Tuning a nanobody against a polyhydroxyalkanoic acid system protein

The starting design is a 120-residue nanobody with no reliably modelled way of sitting on its target, a polyhydroxyalkanoic acid system protein from a Planctomycetota bacterium (possibly a single domain of it). All structures and binding effects here come from computation rather than experiment.

Target sequence: MAKVPLDGLRIEVPHAASSAEVAGRLEAFAQDMAQNKFREWGVSIVRHGETHLQLAGRRDGTHFDAEVRAEDRRAVVSLTGSIELSRLKLTLAGGVQGVRRRVEDELAATLREHLA

Starting nanobody: QVQLQESGGGLVQAGGSLRLSCAASGSTSSINLMGWYRQAPGKQRELVAHSTRSGRTAYADSVKGRFTISRDNAKNTVYLQMNSLKPEDTAVYYCNAENLFKVLTPEEYWGQGTQVTVSS

Residues are numbered sequentially along each chain, not by an antibody scheme. Every mutation is in the nanobody, whose binding loops are CDR1, CDR2 and CDR3. Each trial is made from, and compared with, the template: the best design so far, initially the starting one.

Trial 1. Q: What does Leu100→Ile in CDR3 do? A: It is predicted to be harmless, with no real gain. Isoleucine offers the same hydrophobic bulk, branched differently, and the nanobody still has no dependable placement. The template stays.

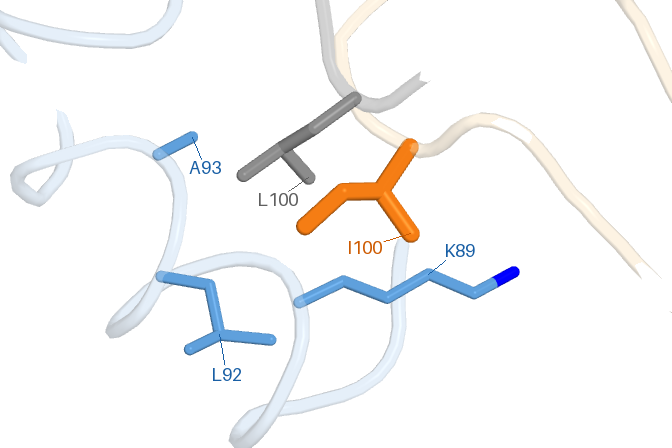
Leu100→Ile with target Lys89, Leu92 and Ala93, the old side chain in gray, the new one in orange and target residues in blue. Only one of the repeated predictions is pictured each time, with dashes for its possible hydrogen bonds; the text follows the consensus of the predictions, so the two can differ.

Trial 2. Q: How about Leu33→Val in CDR1 with Val103→Lys in CDR3? A: The modelled interaction gets weaker. One hydrophobic side chain shrinks and another becomes charged, but with neither design convincingly docked, contacts cannot explain the loss. Both mutations are dropped.

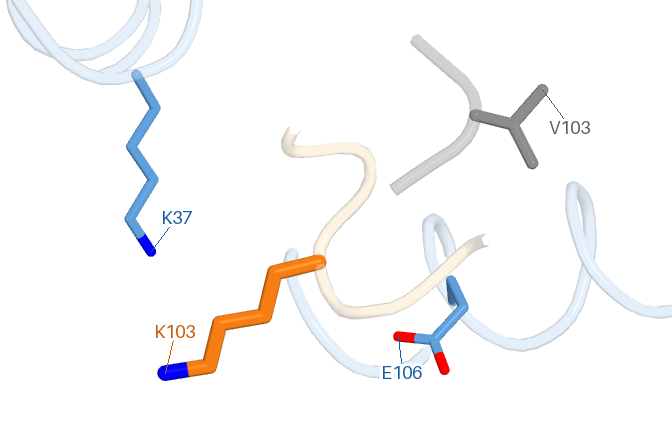
Val103→Lys with target Lys37 and Glu106, the old binder superposed on the new pose.

Trial 3. Q: What follows from Glu98→Arg and Thr105→Ile, both in CDR3? A: The pair is predicted to impair binding and is discarded. It reverses a charge and removes a hydroxyl. The placement remains uncertain, and neither mutation can be singled out.

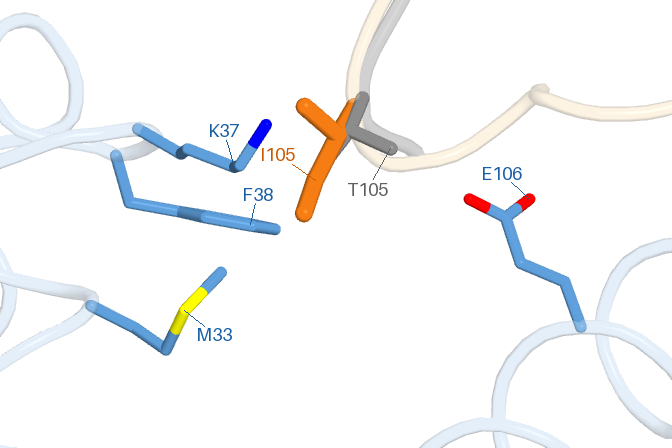
Thr105→Ile with target Met33, Lys37, Phe38 and Glu106.

Trial 4. Q: Does Glu108→Asp in CDR3 matter? A: The modelled interaction is about the same. The negative charge survives on a shorter side chain, no clear binding arrangement emerges, and the template keeps its glutamate.

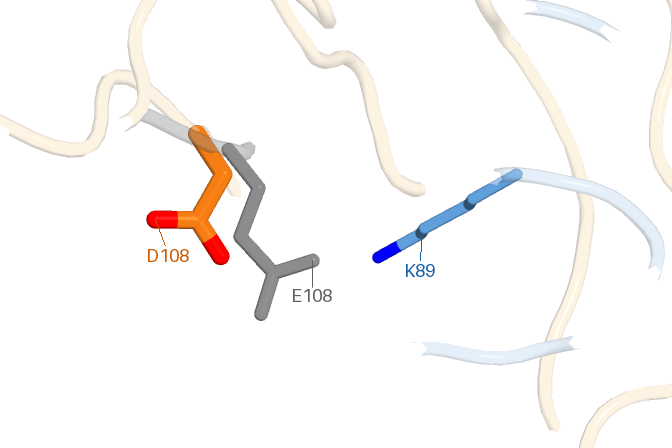
Glu108→Asp with target Lys89.

Trial 5. Q: What if Leu33→Gly in CDR1, Ala58→Ser in CDR2 and Phe101→Leu in CDR3 come together? A: The combination is predicted to be harmful. Each mutation reduces hydrophobic character, though there is no trustworthy interface to link that to the result. None is kept.

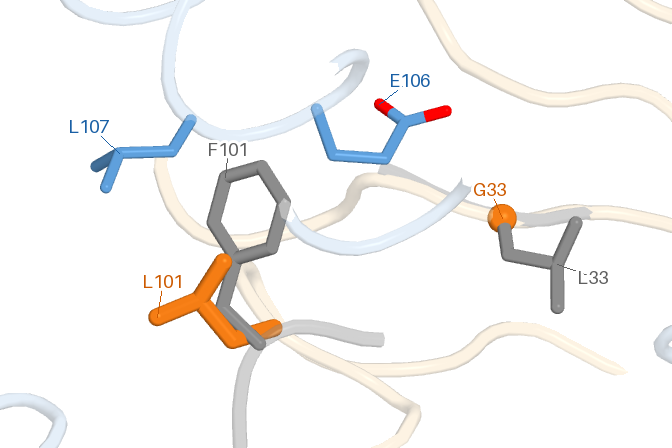
Phe101→Leu and Leu33→Gly with target Glu106 and Leu107, the old binder superposed on the new pose.

Trial 6. Q: How does CDR3 take Leu100→Asn, Phe101→Lys and Leu104→Asp? A: The modelled interaction weakens, so the template stands. Swapping oily side chains for polar or charged ones may remove useful packing surface, but the unsettled placement leaves that a guess.

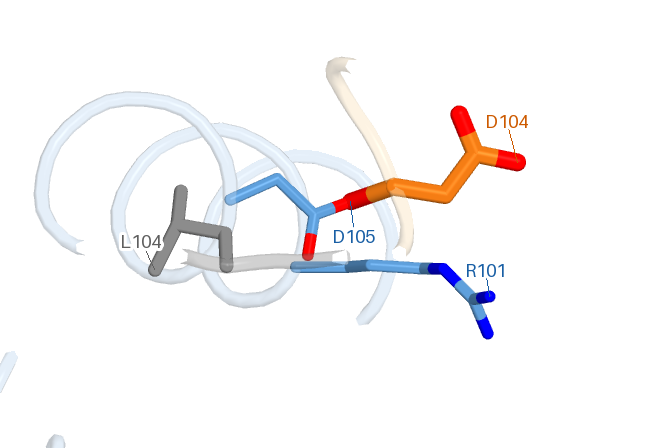
Leu104→Asp with target Arg101 and Asp105, the old binder superposed on the new pose.

Trial 7. Q: What comes of Arg56→Phe in CDR2 with Phe101→Val in CDR3? A: They are predicted to impair binding and are left behind. One loop gains an aromatic ring while the other loses one. Again, there are no dependable contacts to say why.

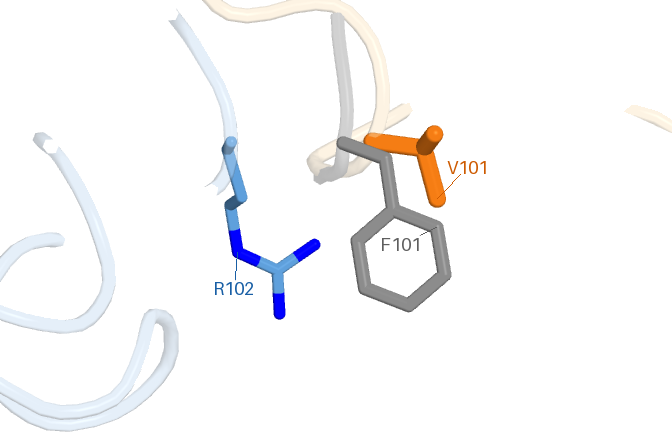
Phe101→Val with target Arg102.

Trial 8. Q: And Arg56→Leu and Ala58→Phe in CDR2, with Leu100→Trp in CDR3? A: The modelled interaction gets stronger, and the nanobody now has a well-defined placement. Leu56 rests against target Leu88, while Phe58 meets target Met1, Ser86 and Leu88. Trp100 lies against the target's helical residues Leu92, Ala93 and Arg102. These hydrophobic side chains plausibly cover exposed nonpolar surface, although this trial cannot divide the credit. All three enter the template.

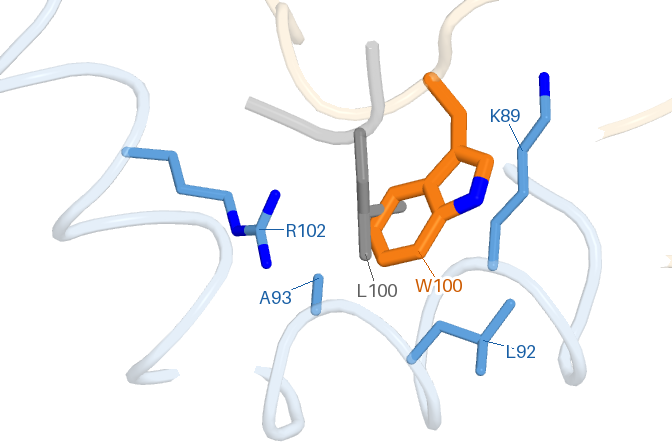
Leu100→Trp with target Lys89, Leu92, Ala93 and Arg102.

Trial 9. Q: What is the effect of Phe58→Gln in CDR2 with Leu104→Gln and Glu108→Phe in CDR3? A: The set is predicted to be very harmful, and the defined placement disappears. In the template, Phe58 covers the patch around target Leu88, and Glu108 forms a salt bridge with target Arg59. Leu104 contacts target Val103, Glu106 and Leu107, with a backbone hydrogen bond to Glu106. Lost packing, a lost charge pair or both could be responsible. The template is unchanged.

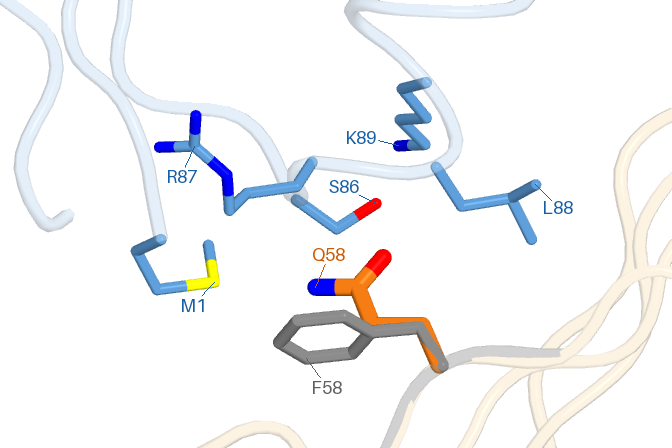
Phe58→Gln with target Met1, Ser86, Arg87, Leu88 and Lys89, the variant superposed on the earlier pose.

Trial 10. Q: What does Leu33→Phe in CDR1 do alone? A: The modelled interaction gets much weaker. Leu33 sits against target Lys89, whose long hydrocarbon stem suits a nonpolar neighbor. With phenylalanine, the nanobody no longer docks reliably, perhaps because the rigid ring does not fit that space. Leucine stays.

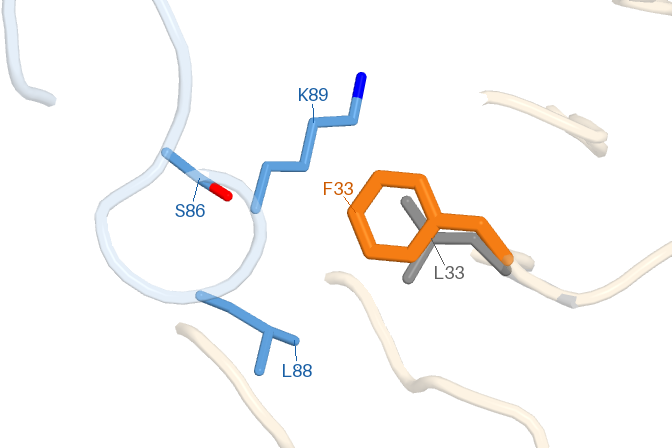
Leu33→Phe with target Ser86, Leu88 and Lys89, the variant superposed on the earlier pose.

Trial 11. Q: What happens when Trp100→Leu restores the original CDR3 residue? A: This is predicted to impair binding severely, and the placement becomes uncertain again. Tryptophan spans target Leu92, Ala93 and Arg102, and leucine probably offers too little surface to replace it. This single reversal shows that Trp100 matters in its own right, and it is retained.

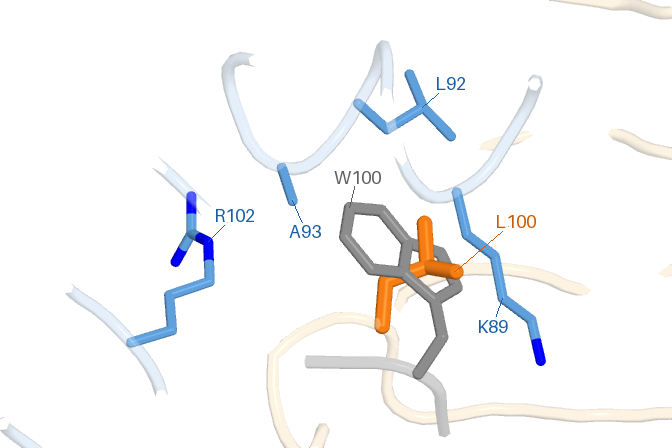
Trp100→Leu with target Lys89, Leu92, Ala93 and Arg102.

Trial 12. Q: How do Phe58→Ala in CDR2 and Trp100→Met in CDR3 fare? A: The modelled interaction gets weaker, though the nanobody stays docked. Ala58 keeps target Leu88 but loses Met1 and Ser86. Met100 touches target Lys89 and Leu92, giving up Ala93 and Arg102, and the backbone hydrogen bond from nanobody Phe101 to target Arg102 goes too. The smaller side chains seem to cover the surface less well, so the template keeps both rings.

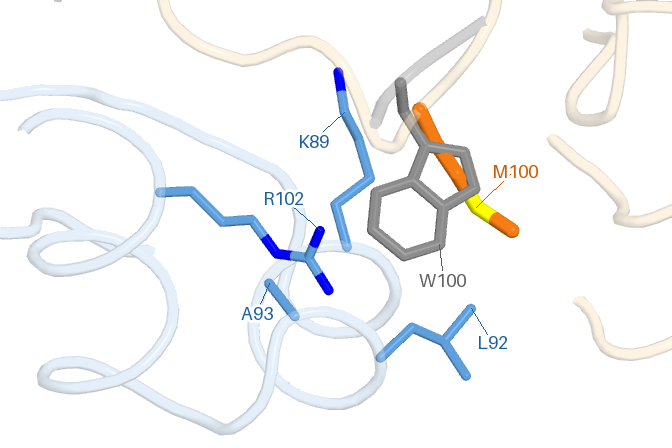
Trp100→Met with target Lys89, Leu92, Ala93 and Arg102.

Trial 13. Q: What about Leu56→Phe in CDR2? A: It is predicted to be very harmful and is rejected. Leu56 nestles against target Leu88, whereas the phenylalanine variant finds no stable placement. Both side chains are hydrophobic, so size or shape is the likelier problem. Phe56 was also part of the unfavorable pair in trial 7.

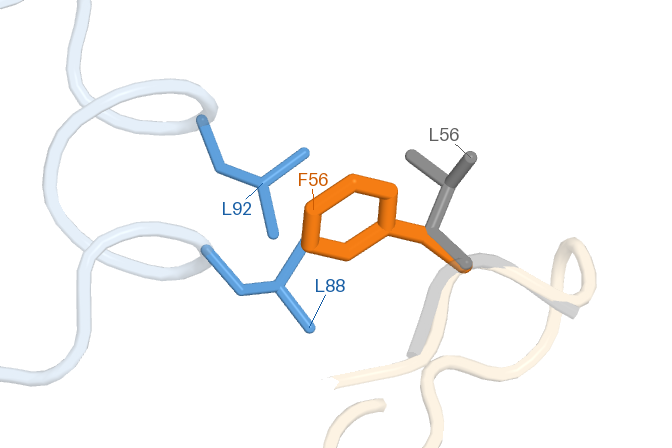
Leu56→Phe with target Leu88 and Leu92, the variant superposed on the earlier pose.

Trial 14. Q: Where do Thr57→Ala in CDR2 and Leu104→Thr in CDR3 lead? A: Together they are predicted to improve binding greatly. Position 57 only grazes target Leu88, before and after. Thr104 gives up target Leu107 but keeps the contacts with target Val103 and Glu106, including the backbone hydrogen bond, and adds a further hydrogen bond to Glu106. A small hydroxyl-bearing side chain suits such an acidic neighbor. Elsewhere, framework Arg45 gains a salt bridge to target Asp60, while Leu56 and Phe58 ease off target Leu88. The new polar contacts may explain the gain, but neither mutation is tested alone. Both join the template.

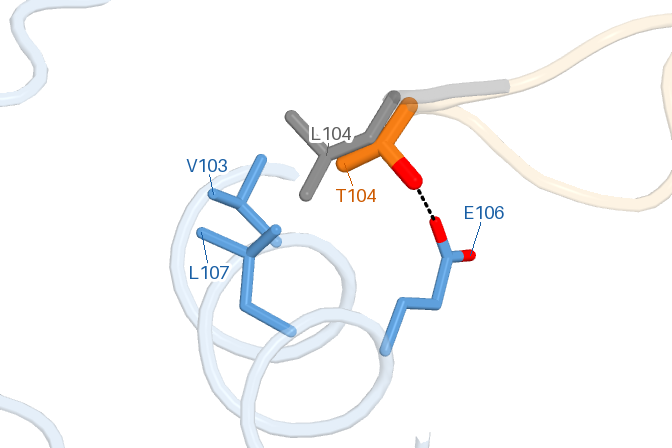
Leu104→Thr with target Val103, Glu106 and Leu107.

Trial 15. Q: What do Glu98→Lys and Trp100→Asp do in CDR3? A: The modelled interaction becomes far weaker, with no clear placement left. In the template, Glu98 forms a salt bridge with target Lys89, and Trp100 lies over that lysine and target Ala93. Lys98 would put like charges together, and Asp100 lacks the broad ring. Either could account for the loss, and neither is kept.

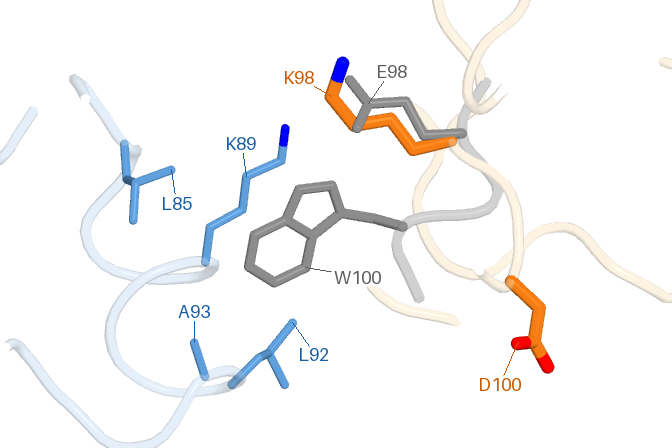
Trp100→Asp and Glu98→Lys with target Leu85, Lys89, Leu92 and Ala93, the variant superposed on the earlier pose.

Trial 16. Q: Does Arg53→Ser in CDR2 change anything? A: It is predicted to be harmless, leaving binding about level. Neither side chain makes a lasting contact with the target, which probably explains why so different a residue is tolerated. The template keeps Arg53.

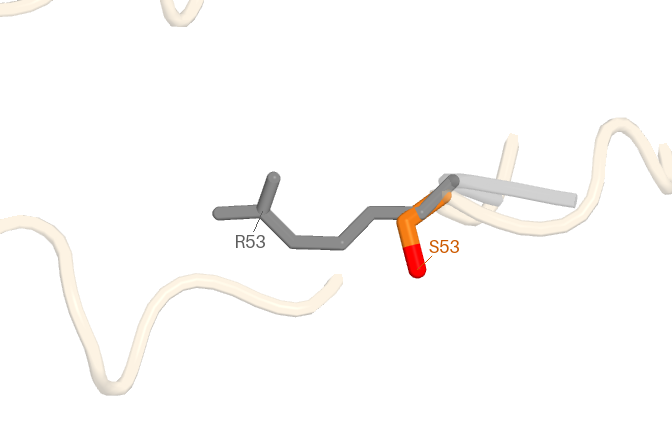
Arg53→Ser, with no target residue near enough to draw.

Trial 17. Q: How do Phe58→Ala in CDR2 and Trp100→Met and Thr104→Leu in CDR3 work together? A: They are predicted to impair binding sharply. Ala58 trades target Met1 and Ser86 for Leu88, and Met100 trades target Ala93 for Leu92. Leu104 regains target Leu107 but loses the extra hydrogen bond to Glu106. Other contacts shift too: nanobody Thr52 leaves target Leu88, and nanobody Lys102 leaves target Glu106 and approaches the like-charged target Lys37. Since the first two mutations were already unfavorable in trial 12, position 104 cannot take all the blame. The template holds.

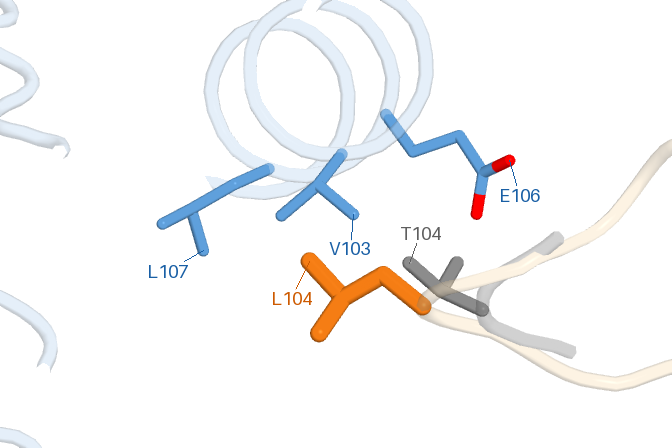
Thr104→Leu with target Val103, Glu106 and Leu107.

Trial 18. Q: What is the result of Phe101→Glu in CDR3? A: It is predicted to be helpful, and Glu101 enters the template. Old and new side chains alike merely brush target Arg102 and Glu106, so the contacts do not explain the gain. A charged residue may suit a largely exposed position better than an oily ring does.

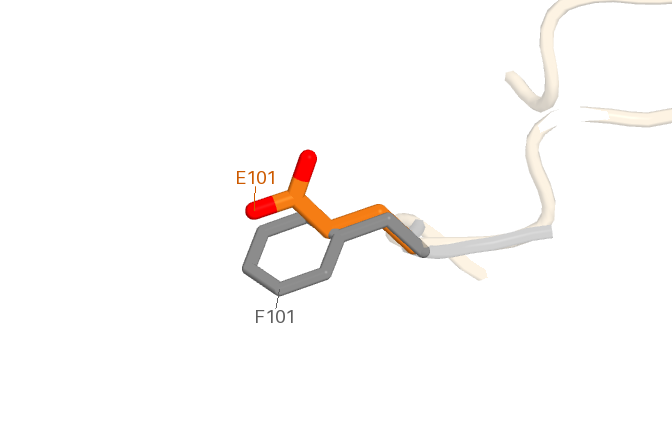
Phe101→Glu, with no target residue near enough to draw.

Trial 19. Q: What does Phe58→Ser do in CDR2? A: The modelled interaction gets weaker. In this template, Phe58 covers target Met1, Ser86, Arg87 and Leu88, while serine only skims Ser86 and Leu88. Nanobody His50 and Thr52 gain contacts with target Leu88 and Leu92, respectively, but Arg45 loses its salt bridge to target Asp60, and nanobody Lys64 nears the like-charged target Arg87. This lone change suggests that the ring both fills the patch and steadies the nanobody's orientation. Phe58 stays.

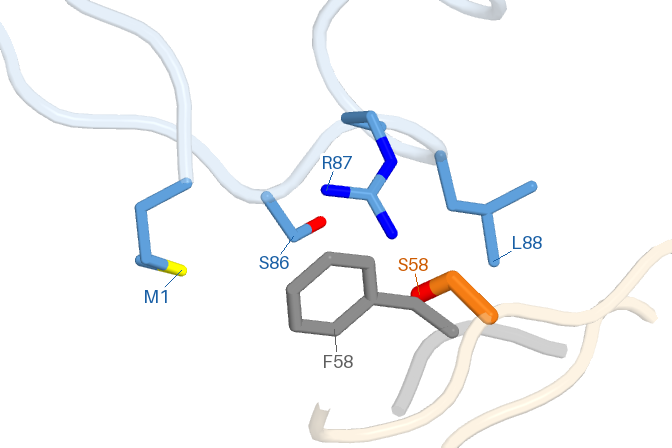
Phe58→Ser with target Met1, Ser86, Arg87 and Leu88.

The best design overall is the template from trial 18, carrying Arg56→Leu, Thr57→Ala, Ala58→Phe, Leu100→Trp, Phe101→Glu and Leu104→Thr. It is predicted to bind far better than the start, through a confidently modelled interface.

Final nanobody: QVQLQESGGGLVQAGGSLRLSCAASGSTSSINLMGWYRQAPGKQRELVAHSTRSGLAFYADSVKGRFTISRDNAKNTVYLQMNSLKPEDTAVYYCNAENWEKVTTPEEYWGQGTQVTVSS

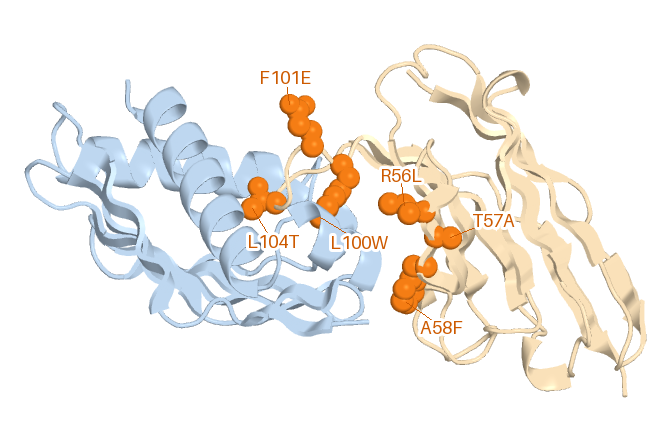
The whole final complex, with the target in pale blue, the binder in pale orange and side chains that differ from the start as orange spheres.

What does this target want from a binder? The predictions favor aromatic side chains at two nanobody positions, each supported by a single mutation: Phe58 over target Met1 and Ser86 to Leu88, and Trp100 against the helix bearing target Lys89. That lysine also meets nanobody Leu33 and His50 and pairs with Glu98, which argues for keeping an acid at 98.

The predictions also favor polar partners nearby. Nanobody Thr104 hydrogen-bonds to target Glu106, though its benefit is seen only alongside Ala57. The backbones of nanobody Val103 and Pro106 bond to target Glu106 and Lys37, respectively. Glu108 pairs with target Arg59, and Arg45 with target Glu40 and Asp60. Glutamate is preferred to phenylalanine at the marginal position 101, while position 53 tolerates serine.

The changes to avoid, on these predictions, are shrinking the rings at 58 and 100, replacing leucine with phenylalanine at 33 or 56, and probably placing a positive charge at 98, opposite target Lys89.